The starting design was a 124-residue nanobody directed at a DUF1127 domain-containing protein from Paracoccus; the target sequence may cover just one domain.

Target: MTVFAQAQNASAATGLRGRLSAAVQRYQENRARNAVYRQTVRELNALTTRDLNDLGISRSMITRLAHEAAWGSSK

Starting nanobody: QVQLQESGGGLVQAGGSLRLSCAASGRTSNIYAMGWFRQAPGKEREFVATVLLLVGKTVYADFVKGRFTLSRDNAKNMVYLQMNSLKPEDTAVYYCGARTRAGLLRSVEEVDYWGQGTQVTVSS

Predicted complex (target, then binder):
Amino acid sequence: MTVFAQAQNASAATGLRGRLSAAVQRYQENRARNAVYRQTVRELNALTTRDLNDLGISRSMITRLAHEAAWGSSK
Amino acid sequence: QVQLQESGGGLVQAGGSLRLSCAASGRTSNIYAMGWFRQAPGKEREFVATVLLLVGKTVYADFVKGRFTLSRDNAKNMVYLQMNSLKPEDTAVYYCGARTRAGLLRSVEEVDYWGQGTQVTVSS
Repeated sequence: MTVFAQAQNASAATGLRGRLSAAVQRYQENRARNAVYRQTVRELNALTTRDLNDLGISRSMITRLAHEAAWGSSK
Repeated sequence: QVQLQESGGGLVQAGGSLRLSCAASGRTSNIYAMGWFRQAPGKEREFVATVLLLVGKTVYADFVKGRFTLSRDNAKNMVYLQMNSLKPEDTAVYYCGARTRAGLLRSVEEVDYWGQGTQVTVSS
């Protein structure tokens, strides 16, 4: 799953059927964010050392960048 | 099966600015990187800038660093090239490219899908 696909999962449901659908969507959103995390780790680890240097990324940063991609920046 | 559509080109005076847009549609879930290339008349297509979509990190060609800024809007499947301090030498057709294989996009050989191009003309 790419970042583009993740942005398209916004909830629209209301009411009793909507409350159940909203709960399912929250669960699916959490699993989608974990998938973004894992995908980001895979993609960054697949880059060559030269590519990482050109991007200003050390391998020690990969976990933090993947977390930011999946969950947003933290403070 | 990715379609790319560029927009935002036009005629501008030297020193001016333009913002190019590239909209991605189709199987966009497979796109790892997007970028911009340009081709002036009689010249080969050359790299301008690229972004890794998941992390938003960018690389610029040496000749445009500091004048152009590449950004992405993942919610809209868009990337943007803000071009400032334009020079007549920047006159070219600008092409959006997408890479659907893992890795950084820096050369024409690494592009899997191209847009149709948008003309940028910078008058002196």

Residues are numbered sequentially along each chain, without an antibody numbering scheme. All structures were computed, and each change in binding is a prediction model's judgement of the interface, not a measurement.

The nanobody sat on a largely helical surface mixing aliphatic and acidic residues. In CDR2, Leu52, Val55 and Lys57 covered the target's Leu44, Leu55 and Ile57, while Leu54 lay against target Gln39 and Thr40, and Val59 against target Asp54 and Leu55. Tyr32 in CDR1 rested on target Glu43. In CDR3, Leu104 met target Asp51 and Leu55, and Arg106 formed salt bridges with target Asp51 and Asp54, close to the target's positively charged Arg50.

## Candidate 1: L53E and R106A

Combining L53E in CDR2 with R106A in CDR3 gave a far poorer predicted binder, which could not be placed reliably on the target. Binder Leu53 had made no consistent contact, whereas Arg106 had paired with target Asp51 and Asp54. Alanine cannot form those salt bridges, and the new glutamate added negative charge facing an acidic site, so either may have contributed.

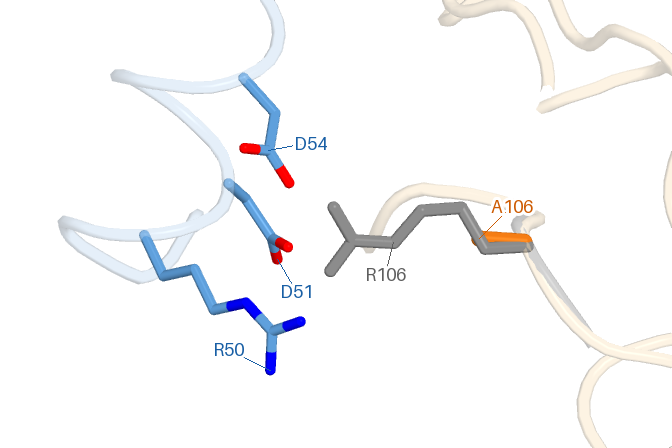
R106A near target Arg50, Asp51 and Asp54, with the variant laid onto the earlier pose, the old side chain gray, the new one orange and target residues blue. The close-ups each come from a single predicted structure, whose polar contacts are dashed; the description keeps to bonds found in a majority of the models.

## Candidate 2: V55P and G103Q

V55P in CDR2 and G103Q in CDR3 were predicted to weaken binding greatly, and no dependable pose emerged. Binder Val55 had lain against target Leu44, and Gly103 had just grazed target Leu47. Proline restricts the backbone and glutamine needs room that glycine does not, so either loop may have lost its fit.

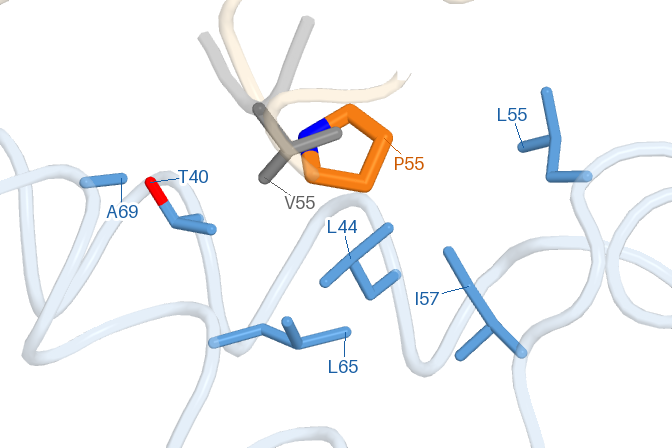
V55P among target Thr40, Leu44, Leu55, Ile57, Leu65 and Ala69.

## Candidate 3: Y32Q and R106I

With Y32Q in CDR1 and R106I in CDR3, the candidate ranked far lower, and its position on the target was uncertain. Glutamine replaced the ring that had rested on target Glu43. Isoleucine offered bulk but no charge to target Asp51 and Asp54, a plausible cost, though not one separable from the CDR1 change.

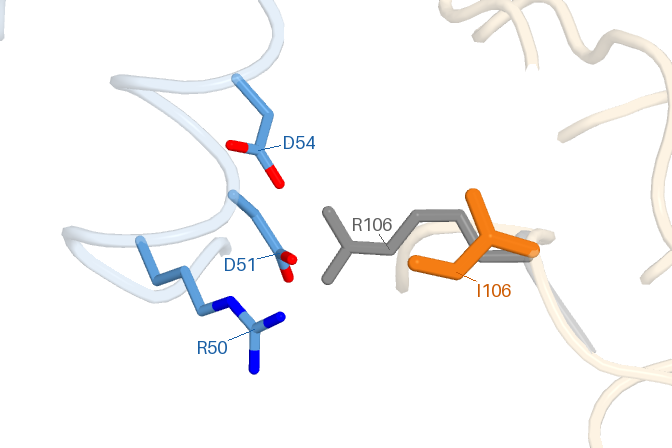
R106I near target Arg50, Asp51 and Asp54, with the variant laid onto the earlier pose.

## Candidate 4: L54V and A102P

The modelled interaction got stronger with L54V in CDR2 and A102P in CDR3, and this became the best design so far. The shorter valine kept the contact with target Thr40 but exchanged Gln39 for Glu43. Binder Ala102 had brushed target Ala46, while proline made no lasting contact, and binder Lys57 lost touch with target Ile57. A better fit at position 54 or a stiffer CDR3 could explain the gain; both substitutions were carried forward.

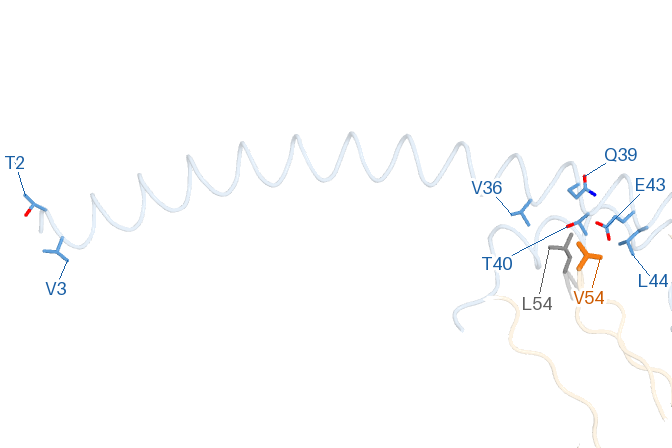
L54V with nearby target residues, including Gln39, Thr40, Glu43 and Leu44.

## Candidate 5: Y32F

Y32F in CDR1 left predicted binding about the same and was not kept. Phenylalanine lay against target Glu43 as tyrosine had, suggesting that the hydroxyl added little.

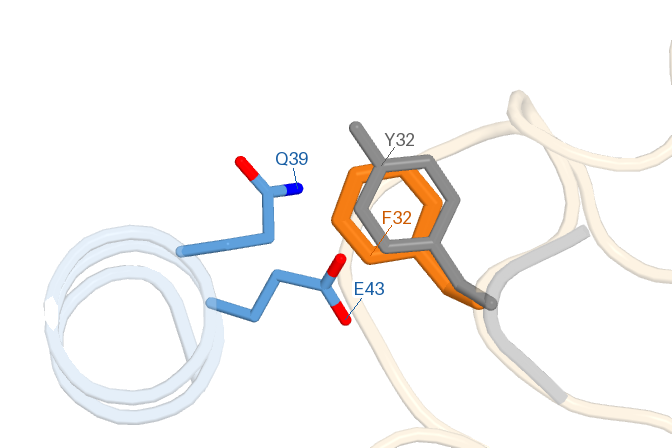
Y32F beside target Gln39 and Glu43.

## Candidate 6: V54S

V54S in CDR2 was predicted to bind more tightly and became the best design so far. Valine had offered only a nonpolar surface to target Thr40 and Glu43, whereas serine formed a hydrogen bond to Glu43. A small hydroxyl donor suits a carboxylate, and it may also have let the loop settle closer: binder Val55 and Lys57 both reached target Leu65, and Lys57 regained target Ile57.

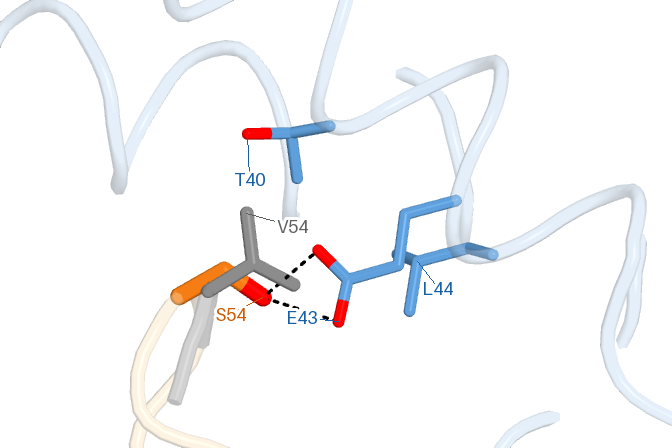
V54S beside target Thr40, Glu43 and Leu44.

## Candidate 7: Y32S

The candidate carrying Y32S in CDR1 ranked about level with the best design so far, which stayed in place. Serine only skimmed target Glu43, but binder Leu52 now leaned against that residue. The aromatic ring appeared dispensable, perhaps because CDR2 could cover Glu43 without it.

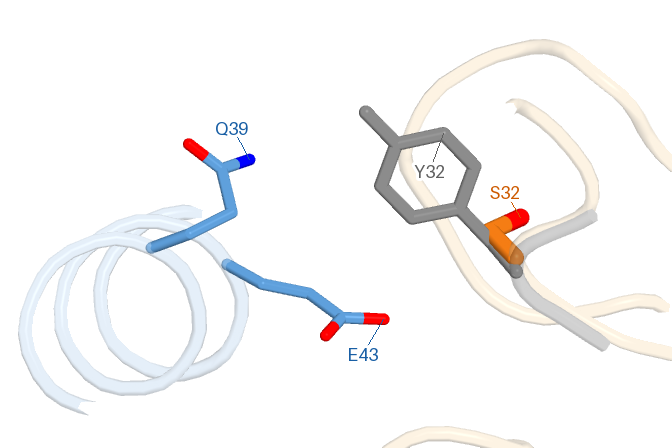
Y32S beside target Gln39 and Glu43.

## Candidate 8: S54P and G103S

Together, S54P in CDR2 and G103S in CDR3 made the modelled interaction much weaker. Proline touched target Thr40 but could not donate serine's hydrogen bond to Glu43. Binder Ser103 lightly met target Leu47 and Asp51, where glycine had grazed only Leu47. New contacts did not compensate: binder Tyr32 reached target Leu47 and hydrogen-bonded to the Glu43 backbone, and binder Pro102 met Glu43. Losing serine's bond was a likely cost, although altered loop shapes could also have mattered.

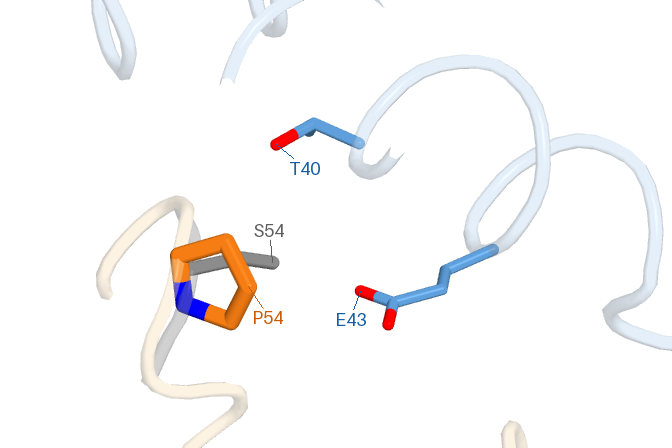
S54P beside target Thr40 and Glu43.

## Candidate 9: L52R and T58H

L52R and T58H, both in CDR2, produced a much poorer predicted binder with no trustworthy placement. Binder Leu52 had sat loosely among target Glu43, Leu44, Leu47 and Leu55, and Thr58 at the edge of target Asp54 and Leu55. A long, charged arginine may have fitted badly among the leucines despite the nearby glutamate, though the histidine could share the blame.

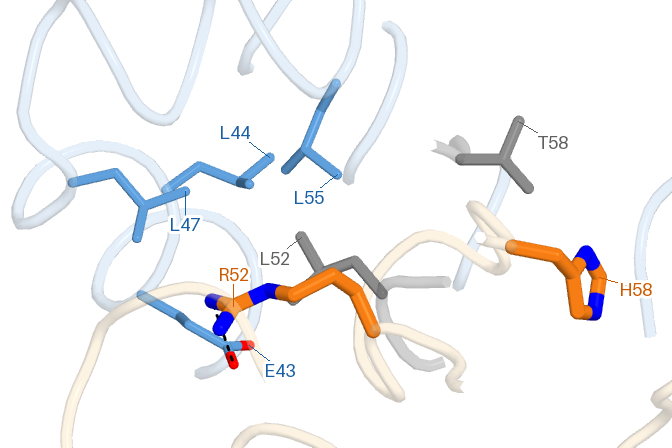
L52R and T58H, with target Glu43, Leu44, Leu47 and Leu55.

## Candidate 10: Y32I and L104D

Y32I in CDR1 with L104D in CDR3 was predicted to bind more weakly. Isoleucine preserved the contact with target Glu43. Binder Leu104 had covered target Asp51 and Leu55, but aspartate moved to target Thr48 and put its negative charge near Asp51. The interface shifted: binder Val55 left target Leu44 and Leu65, Val59 traded target Asp54 for Asp51, Leu52 met target Leu47, and binder Asp62 formed a salt bridge with target Arg50. Since position 32 had tolerated other changes, repulsion and lost hydrophobic contact at 104 were the likelier causes.

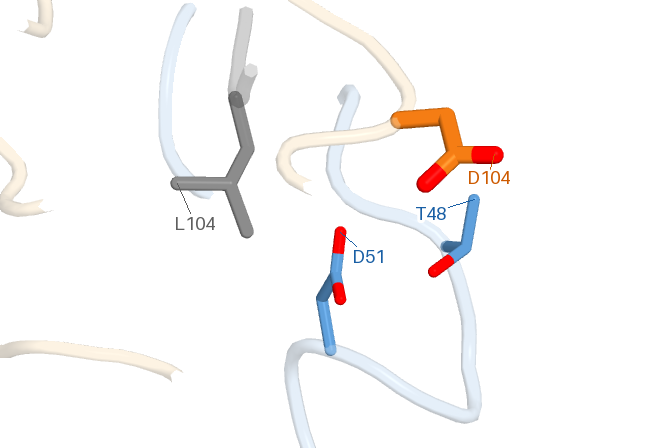
L104D near target Thr48 and Asp51, with the old binder laid onto the new pose.

## Candidate 11: A33S and V59Y

A33S in CDR1 and V59Y in CDR2 were predicted to strengthen binding, and both were carried forward in the best design so far. Neither alanine nor serine at binder position 33 consistently touched the target. Tyrosine kept valine's contact with target Asp54 but not that with Leu55, while binder Leu52 settled against target Glu43. A broad ring with a polar tip may suit the aspartate's surroundings, but the contacts did not clearly explain the gain or assign it to either substitution.

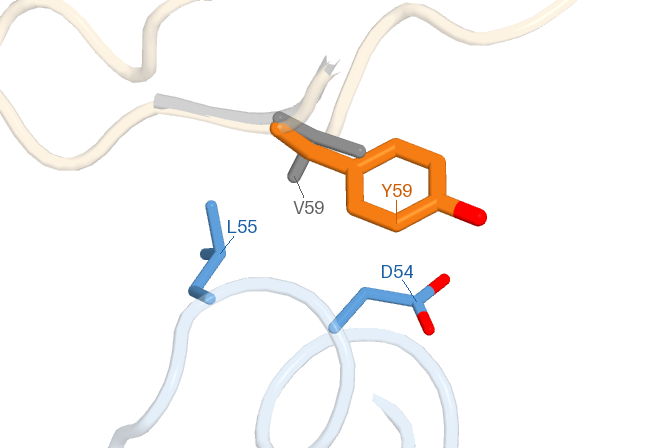
V59Y beside target Asp54 and Leu55.

## Candidate 12: Y32S and V55I

Pairing Y32S in CDR1 with V55I in CDR2 made little difference to the modelled interaction, and neither was adopted. Serine again only brushed target Glu43. Isoleucine met target Leu44 and Leu65 as valine had, while binder Lys57 lost Leu65. This hydrophobic patch seemed to accept either branched side chain.

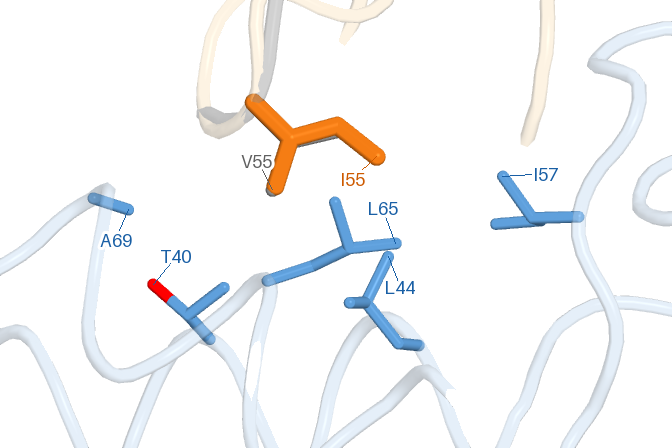
V55I among target Thr40, Leu44, Ile57, Leu65 and Ala69.

## Candidate 13: L52F and R106P

The combination of L52F in CDR2 and R106P in CDR3 ranked far lower and yielded no reliable complex. Phenylalanine added bulk where binder Leu52 had met target Glu43. Proline removed the arginine that had lain along target Arg50 and bridged to Asp51 and Asp54, and it may also have distorted CDR3.

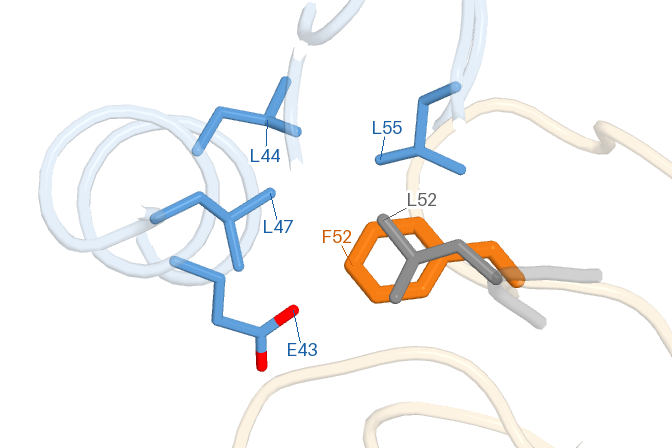
L52F among target Glu43, Leu44, Leu47 and Leu55.

## Candidate 14: Y59F and R106M

Predicted binding weakened sharply with Y59F in CDR2 and R106M in CDR3, leaving the pose unresolved. Phenylalanine removed the hydroxyl from the ring beside target Asp54. Methionine is long and flexible like arginine but cannot form salt bridges with target Asp51 and Asp54. This suggested a need for charge at binder position 106, although the hydroxyl's share remained unknown.

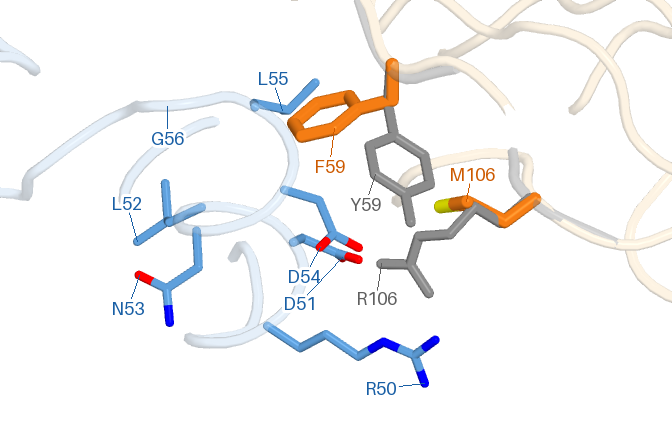
R106M and Y59F near target Arg50 through Gly56, with the variant laid onto the earlier pose.

## Candidate 15: Y32F and G103V

Y32F in CDR1 plus G103V in CDR3 gave a poorer predicted binder. Phenylalanine kept target Glu43 and added Leu47, while valine lightly touched target Leu47 and Asp51. Binder Pro102 met target Ala46, and the Leu104 backbone hydrogen-bonded to target Asp51, but binder Leu52 and Ser54 both lost their hold on Glu43. Y32F alone had been neutral in an earlier design, so a side chain at 103 may have pushed CDR2 out of place.

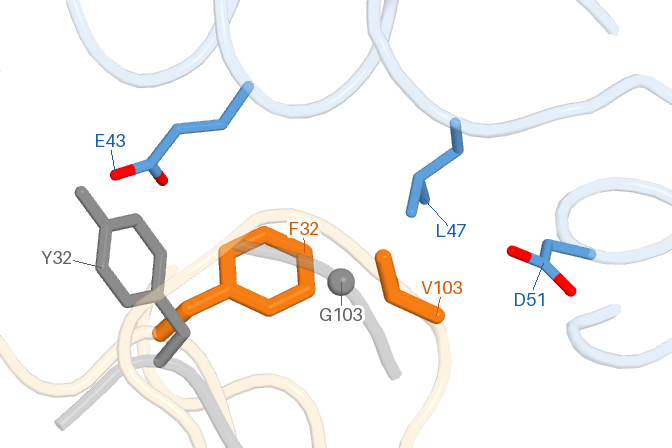
Y32F and G103V with target Glu43, Leu47 and Asp51.

## Candidate 16: K57Y and T58H

With K57Y and T58H in CDR2, the candidate ranked lower. Tyrosine covered target Leu55, Ile57 and Leu65 as lysine had, and histidine, like threonine, only skirted target Asp54 and Leu55. Binder Leu52 lost target Glu43, but the contacts otherwise explained little. Losing a positive charge near an acidic surface may have mattered.

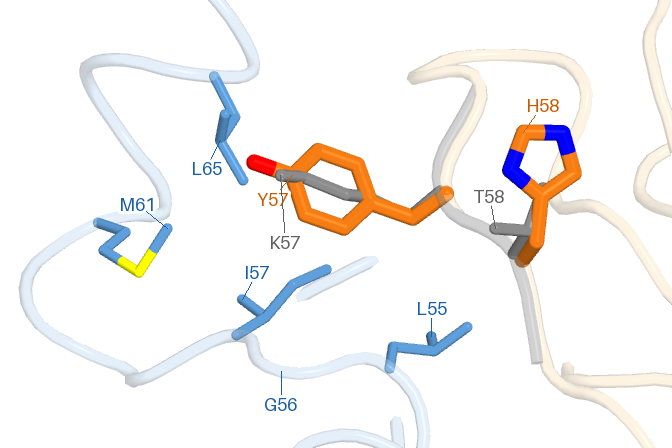
K57Y and T58H beside target Leu55, Gly56, Ile57, Met61 and Leu65.

## Candidate 17: L52V and R106Q

L52V in CDR2 with R106Q in CDR3 was predicted to bind far more weakly, without a credible docking position. Valine shortened the side chain that had reached target Glu43. Glutamine can donate hydrogen bonds but lacks arginine's charge, so polarity alone may not have satisfied target Asp51 and Asp54. The two effects could not be separated.

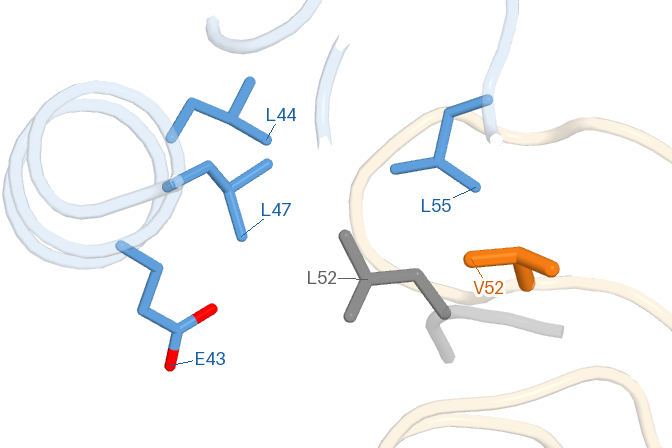
L52V among target Glu43, Leu44, Leu47 and Leu55.

## The final design

The best design overall was candidate 11, carrying A33S, L54S (by way of valine), V59Y and A102P. It was a far better predicted binder than the start, though its modelled interface was only moderately confident.

Final nanobody: QVQLQESGGGLVQAGGSLRLSCAASGRTSNIYSMGWFRQAPGKEREFVATVLLSVGKTYYADFVKGRFTLSRDNAKNMVYLQMNSLKPEDTAVYYCGARTRPGLLRSVEEVDYWGQGTQVTVSS

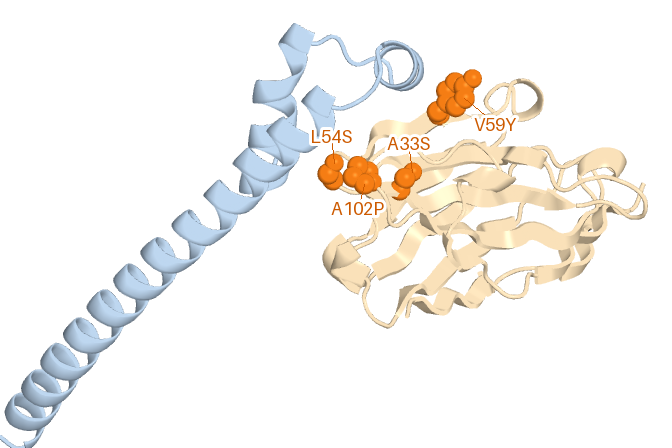
The whole final complex, with the target pale blue, the binder pale orange and side chains that differ from the start as orange spheres.

## What the target wants from a binder

The predictions favored hydrophobic cover for the target's leucines and polar partners for its acidic residues. Arginine at binder position 106 paired with target Asp51 and Asp54, and every candidate lacking it lost a reliable pose, although each carried a second substitution. Serine at binder position 54, hydrogen-bonded to target Glu43, was the only gain isolated to a single change.

On the binder, the predictions also favored valine or isoleucine at 55 against target Leu44 and Leu65, the long chain of Lys57 across target Leu55, Ile57 and Leu65, and Leu104 against target Asp51 and Leu55. Tyr59 beside target Asp54, Ser33 and Pro102 each arrived in a favorable pair, without individual credit. Position 32 tolerated both aromatic and small side chains.

On the evidence of paired substitutions, the predictions argued against removing the binder's charge at 106, placing an acid at 104, putting proline at 54 or 55, enlarging Gly103, or replacing Leu52, Lys57 or Thr58 with the residues tried.